# Editing a helical minibinder against a bacterial glutathione-dependent formaldehyde-activating enzyme

This site on the bacterial glutathione-dependent formaldehyde-activating enzyme poses a mixed chemical problem. Nonpolar proline, valine and methionine side chains lie beside acidic groups and exposed backbone, so a binder must cover greasy surface without stranding polar atoms.

Target sequence: MDTVNRTLTGRCHCGAIGYTMPADVVHNCLCHCSDCRRHAGAPMVAWAMVPAEAVSIRGEPATYVSSEHGRRLFCRDCGTGLFYRNEHMLPGMLDIQTGTLDDPGALPPTAHIQTAEEVAWMEDAHALPRFTRYPAP

Starting design, a two-helix minibinder: QQSLSEKLERDLREMKRQYRKAKKKLKKNGGDGDESDELKEILEFYEYLFRQMKRLLKKQRRRDEQADAEEQQ

Backbone model:
Amino acid sequence: MDTVNRTLTGRCHCGAIGYTMPADVVHNCLCHCSDCRRHAGAPMVAWAMVPAEAVSIRGEPATYVSSEHGRRLFCRDCGTGLFYRNEHMLPGMLDIQTGTLDDPGALPPTAHIQTAEEVAWMEDAHALPRFTRYPAP
Amino acid sequence: QQSLSEKLERDLREMKRQYRKAKKKLKKNGGDGDESDELKEILEFYEYLFRQMKRLLKKQRRRDEQADAEEQQ
Repeated sequence: MDTVNRTLTGRCHCGAIGYTMPADVVHNCLCHCSDCRRHAGAPMVAWAMVPAEAVSIRGEPATYVSSEHGRRLFCRDCGTGLFYRNEHMLPGMLDIQTGTLDDPGALPPTAHIQTAEEVAWMEDAHALPRFTRYPAP
Repeated sequence: QQSLSEKLERDLREMKRQYRKAKKKLKKNGGDGDESDELKEILEFYEYLFRQMKRLLKKQRRRDEQADAEEQQ
């Protein structure tokens, strides 16, 4: 129904942390900032922002205090990055790394942000050769 | 305690307070180069977020109204 918010599910790699989130999100983006890149070990990170009270979390993520108000939540057991919270700048909101959704295709990002810090070769990454599995020897 | 709609409204008000603080800081800095440009970007991001939060709040209010109507039946 158009007035019913679908529920999506996700988890860390090992399954110790699981979550549910609404499919209607405040913001859905690919962030290229250097902070996100370093914390995730990735060239950019997909984020969906939702009200924290609309999210259910199973398990106990560990917290990295990334700045005075920034909190990055991850699985202590397997290292999967999961959430970001900043109650000063973004009160009541939770950012979720959507690559951790059980079906990441359910929330295609709608924007690139922080492209001022984008790794230069990422701009043309879509043009690299593509192989369904591995390249031929 | 508070409904999800009421909490979203509270969060939006608090975020608007942070927006006004950042706007005041931008005027105080006098438009000096890179720092002022960064503040302008942050303010533009907040303006986008306010629009998205208002849309989500509207959807949540409709859900609350549907739940109330179903309870009465």

All structures and binding effects described here are computed, not measured. Each variant is built on the baseline, the best design so far, and compared with it. Edited residues always belong to the binder.

## Phe45→Glu, Leu49→Glu and Lys59→Gly

In the second helix, Phe45 grazes target His27, Leu49 rests on target Met49, and Lys59 forms a salt bridge with target Asp24. The modelled interface deteriorates sharply, and the variant cannot be placed reliably. Burying carboxylates is probably costly, although the removed lysine and a helix-weakening glycine may contribute.

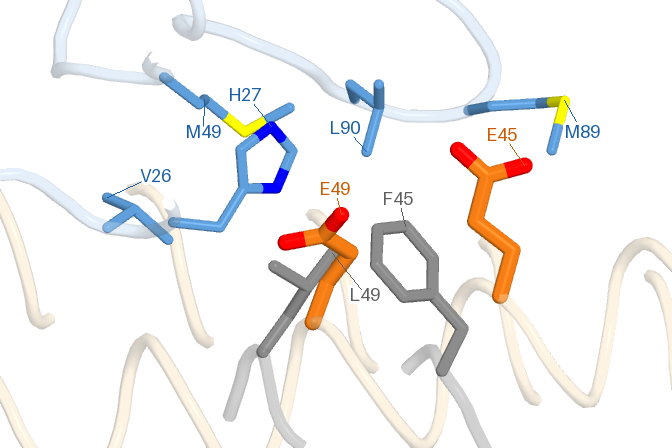
Leu49→Glu and Phe45→Glu near target His27, Met49 and Leu90, with old side chains gray, new ones orange and target residues blue. Here and below, any dashes link polar atoms that lie close in one sampled model; the description keeps to bonds found in a majority of the models.

## Leu8→Met and Gln52→Val

Leu8, in the first helix, touches target Pro51, while Gln52, in the second, touches target Val26. The variant comes out behind in the prediction. Both replacements keep their partners, but binder Leu56 leaves Pro51, which may reflect a poorer fit.

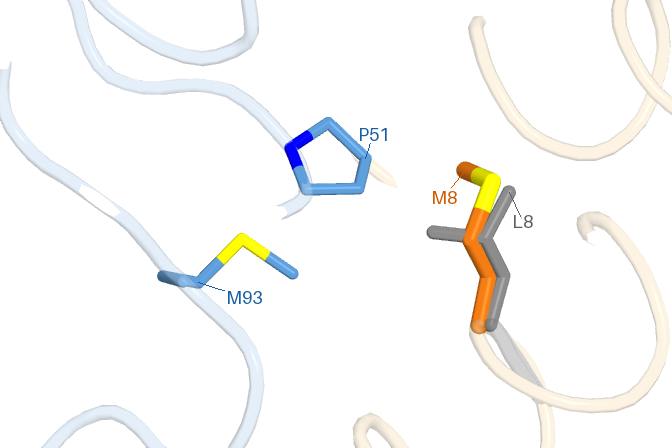
Leu8→Met beside target Pro51 and Met93.

## Tyr46→Trp and Gln66→Gly

Tyr46 lies against target Met89 and hydrogen-bonds to its backbone; Gln66 hydrogen-bonds to target Thr3. Predicted binding is essentially unchanged, so the baseline stays. Tryptophan, also an aromatic donor, reproduces the tyrosine's interactions, and binder Ile42 reaches Met89. The lost Thr3 bond appears dispensable.

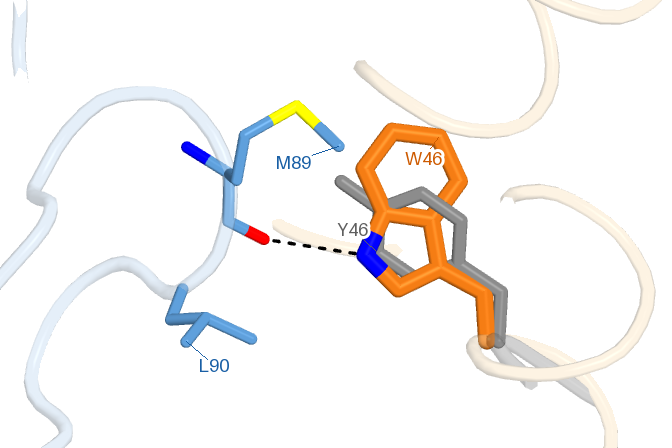
Tyr46→Trp beside target Met89 and Leu90.

## Leu4→Tyr

Leu4, early in the first helix, only brushes target Glu53. This edit is expected to enhance affinity and is carried forward. Tyrosine settles against target Asn5, Pro22, Asp24, Pro51 and Ala54 and hydrogen-bonds to the Asp24 backbone. A broad ring with a polar tip probably suits this patch, covering prolines while satisfying the main chain.

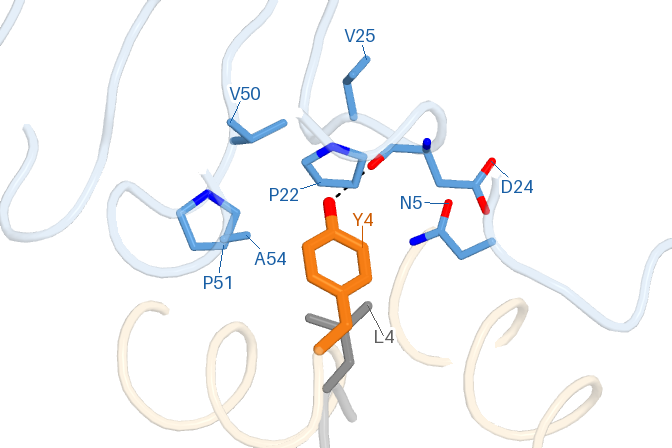
Leu4→Tyr among target Pro22, Asp24, Pro51 and Ala54, with the old binder superimposed on the new pose.

## Lys7→Ile and Arg63→Lys

Lys7 lies against target Pro51, Glu53 and Ala54. Arg63 runs along the target from Asp2 to Asn5 and forms salt bridges with Asp2 and Asp24. The modelled interface improves, and both edits join the baseline. Ile7 touches Pro51 and Glu53, Lys63 keeps just the Asp24 bridge, and binder Tyr48 regains a hydrogen bond to target His27. Isoleucine may be cheaper to bury against proline than lysine, but neither edit is tested alone.

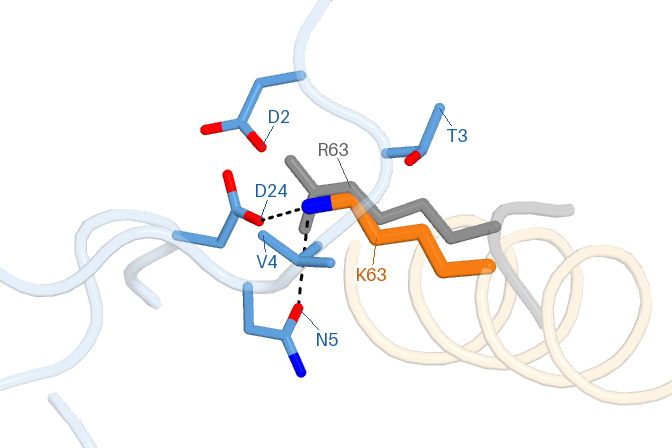
Arg63→Lys near target Asp2, Asn5 and Asp24.

## Gln2→His, Tyr4→Asp and Gln66→Leu

Gln2 skims target Glu53, Tyr4 occupies the patch around target Pro22 and Pro51, and Gln66 touches target Thr3. By the model, this variant is less likely to bind. None of the replacements holds a contact, and binder Gln60 loses its bond to target Asp24. Aspartate seems too short and too charged to replace the ring.

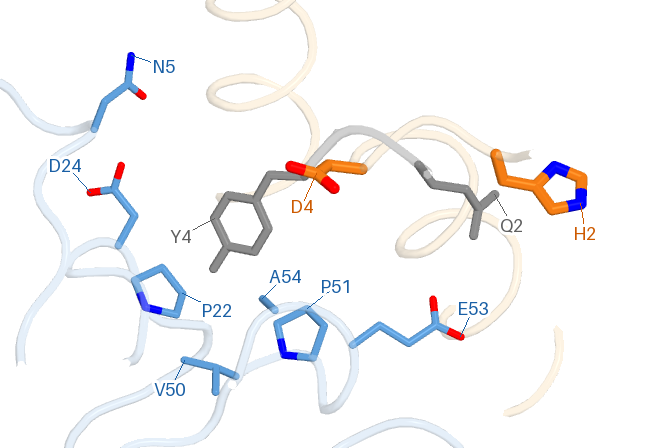
Tyr4→Asp and Gln2→His near target Pro22, Asp24, Pro51 and Glu53.

## Gln52→Lys, Lys58→Ala and Glu70→Ala

Gln52 rests on target Val26, whereas Lys58 and Glu70 have no lasting partners. The variant is level with the baseline in the prediction and is not kept. Lys52 touches Val26 and target His27, perhaps offsetting the lost hydrogen bond between binder Tyr48 and His27. The alanines stay clear of the target.

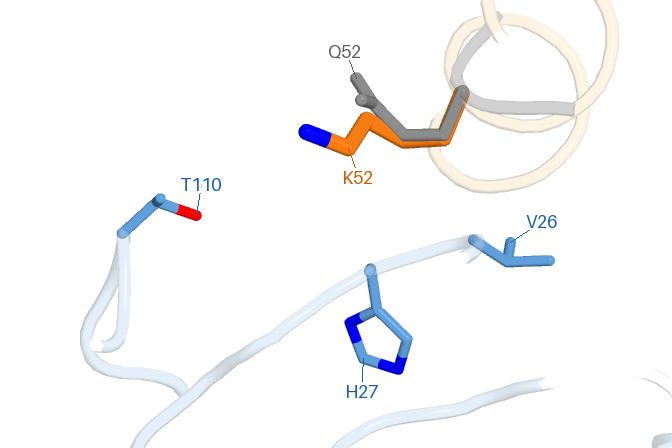
Gln52→Lys beside target Val26 and His27.

## Glu71→Ala

Glu71, near the end of the second helix, makes no persistent target contact. Expected affinity hardly moves, and the baseline stands. Alanine is equally remote; binder Leu49 slips off target His27 at no evident cost.

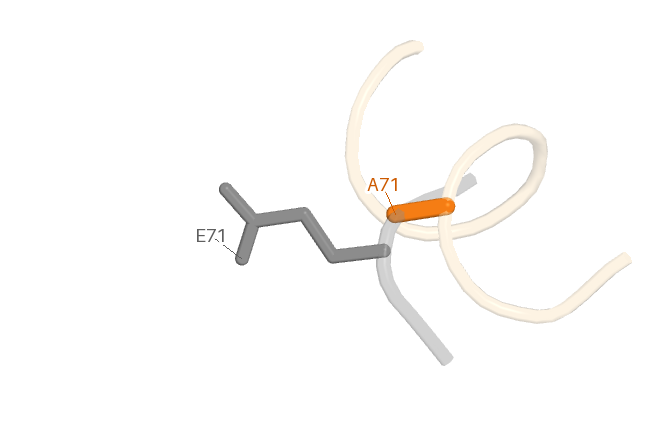
Glu71→Ala, with no target residue close enough to draw.

## Gln18→Phe and Met53→Ser

Gln18 touches target Pro91, and binder Met53 spans target Val26 and Met93. Together the edits are predicted to impair binding. Phe18 stays on Pro91, but Ser53 scarcely reaches Val26 and leaves Met93. A gap in the nonpolar contact surface is the likelier cause.

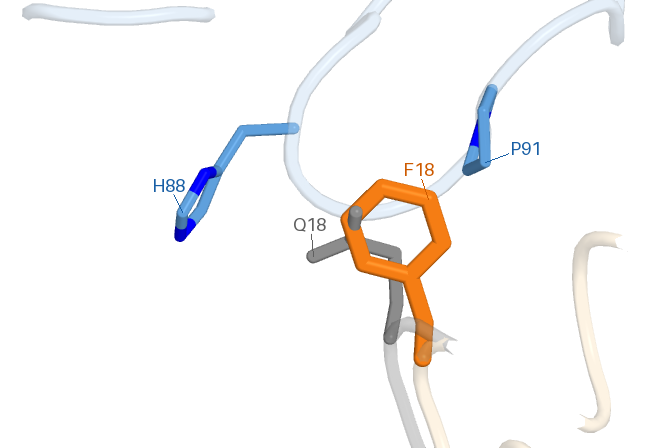
Gln18→Phe near target His88 and Pro91.

## Tyr4→Ile, Ile7→Phe and Gln52→Tyr

Tyr4 covers the proline patch and bonds to the target Asp24 backbone, Ile7 touches target Pro51 and Glu53, and Gln52 meets target Val26. This variant falls far behind in the prediction. Ile4 reaches only target Asn5 and Pro22 and cannot form the hydrogen bond. Phe7 and Tyr52 retain their partners, with Tyr52 adding target His27, yet their bulk may shift the helices: binder Gln18 and Gln60 both lose contacts.

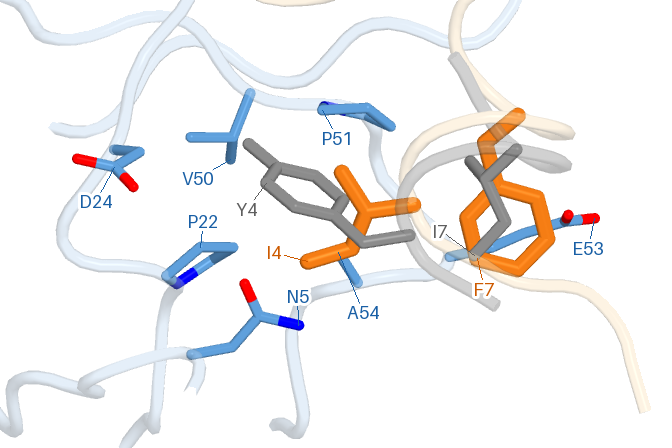
Tyr4→Ile and Ile7→Phe near target Pro22, Pro51 and Glu53.

## Ile7→Leu and Gln60→Asn

Ile7 sits on target Pro51 and Glu53, and Gln60 hydrogen-bonds to target Asp24. The modelled interface is about as good as before, and neither edit is retained here. Leu7 adds target Ala54, Asn60 keeps the bond, and binder Phe45 meets target His27. Both swaps conserve side-chain chemistry, which probably explains the tie.

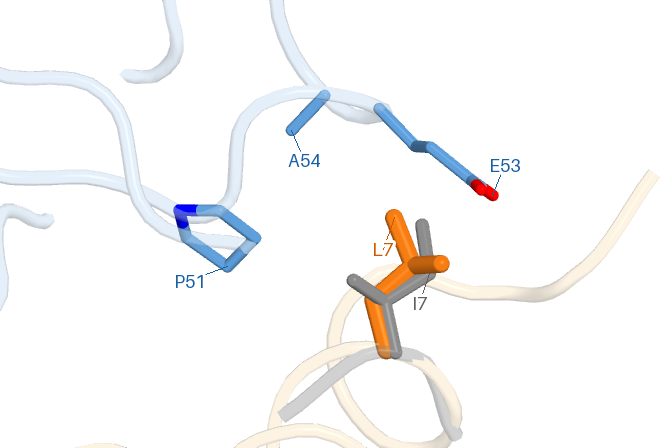
Ile7→Leu beside target Pro51, Glu53 and Ala54.

## Tyr48→Arg

Tyr48, in the second helix, lies against target His27 and hydrogen-bonds to it. This single edit is expected to reduce affinity greatly. Arginine finds no stable partner, and neighboring binder Leu49 loses target His27 and Met49. Since the hydrogen bond disappears with little effect in the Gln52→Lys variant, the ring's packing may matter most.

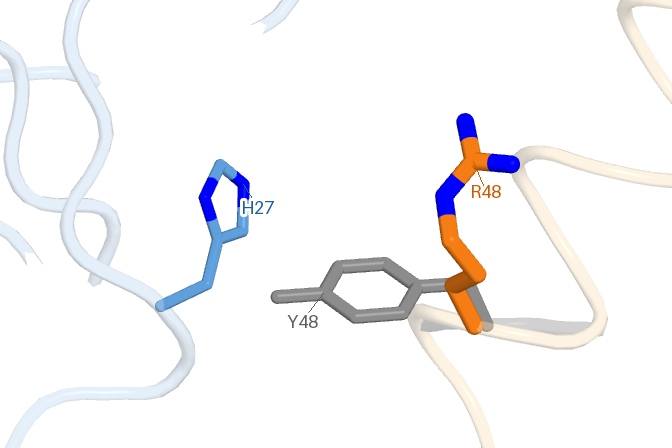
Tyr48→Arg beside target His27.

## Tyr4→Lys, Gln60→Asp and Lys63→Glu

All three original residues engage target Asp24: Tyr4 at its backbone, Gln60 by a hydrogen bond and Lys63 by a salt bridge. The modelled interface deteriorates. Lys4 and Asp60 disengage, and Glu63 merely grazes target Asn5. Binder Arg55 picks up Asp24, but this apparently cannot make up for the missing ring and like charges near the aspartate.

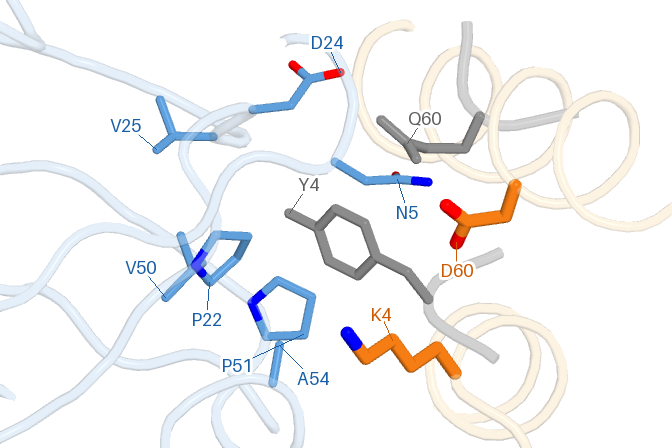
Tyr4→Lys and Gln60→Asp near target Pro22, Asp24 and Pro51.

## Tyr4→Leu, Glu14→Ile and Gln60→Tyr

Tyr4 fills the proline patch, Glu14 touches target Pro91, and Gln60 bonds to target Asp24. The model makes this variant less likely to bind. Ile14 and Tyr60 preserve their interactions, but Leu4 reaches only target Pro51, and binder Lys63 loses its salt bridge. Nonpolar character alone seems insufficient at position 4.

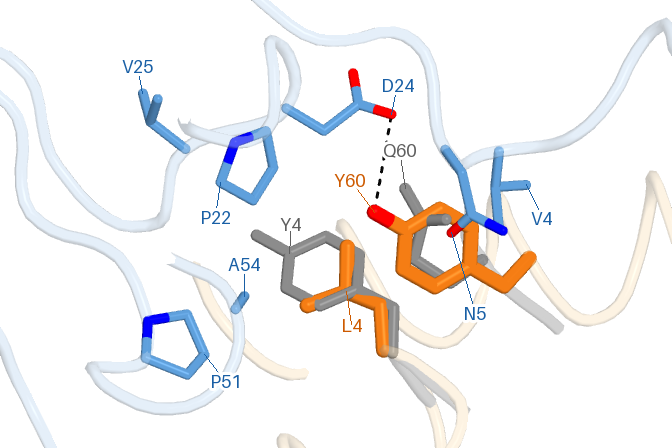
Tyr4→Leu and Gln60→Tyr near target Pro22, Asp24 and Pro51.

## Glu14→Ala, Leu43→Ile and Gln60→Asn

Glu14 lies on target Pro91, Leu43 has no regular target partner, and Gln60 bonds to target Asp24. The combination is predicted to improve binding and becomes the baseline. The edited positions keep the same contacts, and binder Phe45 gains target His27. That gain also accompanies the neutral variant containing Asn60, so contacts do not explain the result. Removing a carboxylate from beside proline may help.

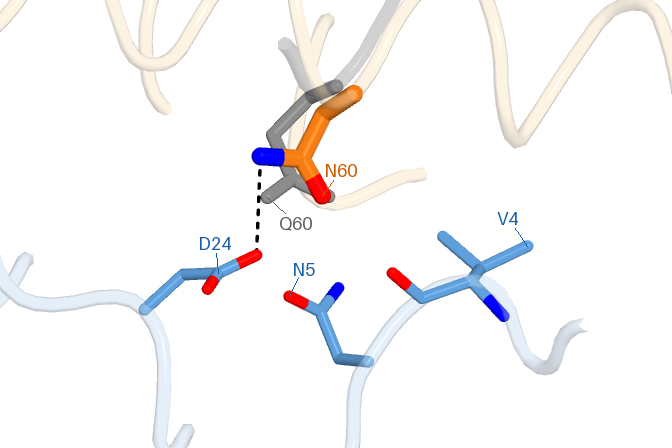
Gln60→Asn near target Val4, Asn5 and Asp24.

## Gln18→Arg and Gln52→Lys

The glutamines touch target Pro91 and Val26, respectively. The prediction shows no clear difference, leaving the baseline in place. Both contacts persist, and Arg18 adds a hydrogen bond to the target His88 backbone. Such a bond, if exposed, may gain little over one to water.

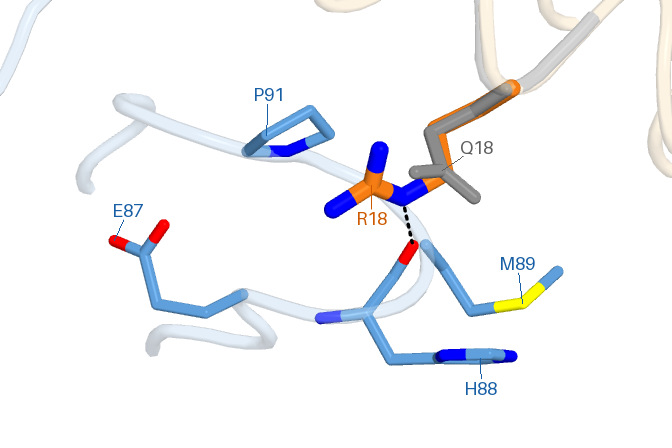
Gln18→Arg near target His88 and Pro91.

## Lys21→Glu and Glu70→Ala

Lys21 has no steady partner on the target, and Glu70 only just reaches target Met1. Predicted affinity stays about the same, and the edits are dropped. Neither replacement engages the target, consistent with both lying outside the main interface.

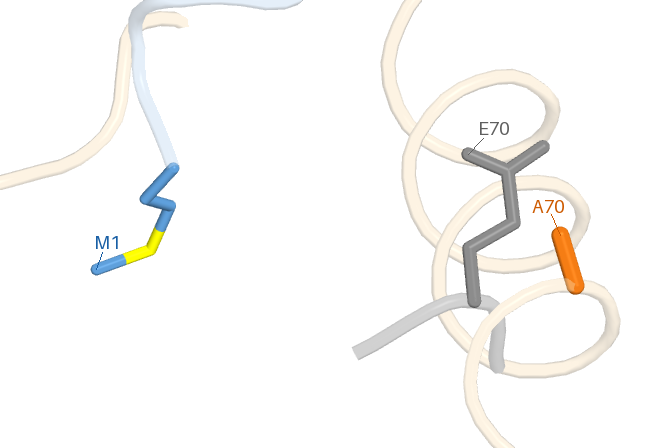
Glu70→Ala near target Met1.

## The final design and what the target favors

The best design carries Leu4→Tyr, Lys7→Ile, Glu14→Ala, Leu43→Ile, Gln60→Asn and Arg63→Lys. It comes out far ahead of the start in the prediction, with a confidently modelled interface.

Final sequence: QQSYSEILERDLRAMKRQYRKAKKKLKKNGGDGDESDELKEIIEFYEYLFRQMKRLLKKNRRKDEQADAEEQQ

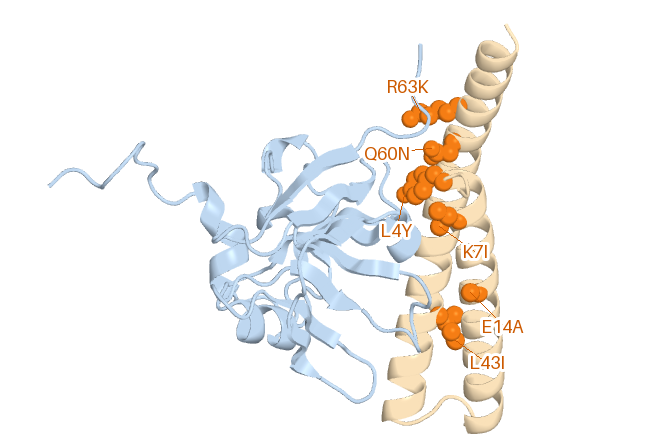
The final complex, with the target pale blue, the binder pale orange and side chains that differ from the start as orange spheres.

The predictions most clearly favor tyrosine at two binder positions, each supported by a single edit. Tyr4 covers target Pro22, Pro51 and Ala54 while bonding to the Asp24 backbone, and Tyr48 lies against target His27.

Combined edits give softer support to the rest. They favor isoleucine or leucine at position 7 against target Pro51, and sizeable nonpolar side chains at 45, 49 and 53 over target His27, Met49, Val26 and Met93. Position 46 accepts either aromatic donor tried against target Met89, and alanine suffices at 14. Around target Asp24, the model prefers lysines at 59 and 63 and an amide at 60.

The predictions argue against replacing either key tyrosine, shrinking binder Met53, or placing acids on the nonpolar face or beside target Asp24. Edits away from the interface, at 21, 58, 70 and 71, offer little expected gain.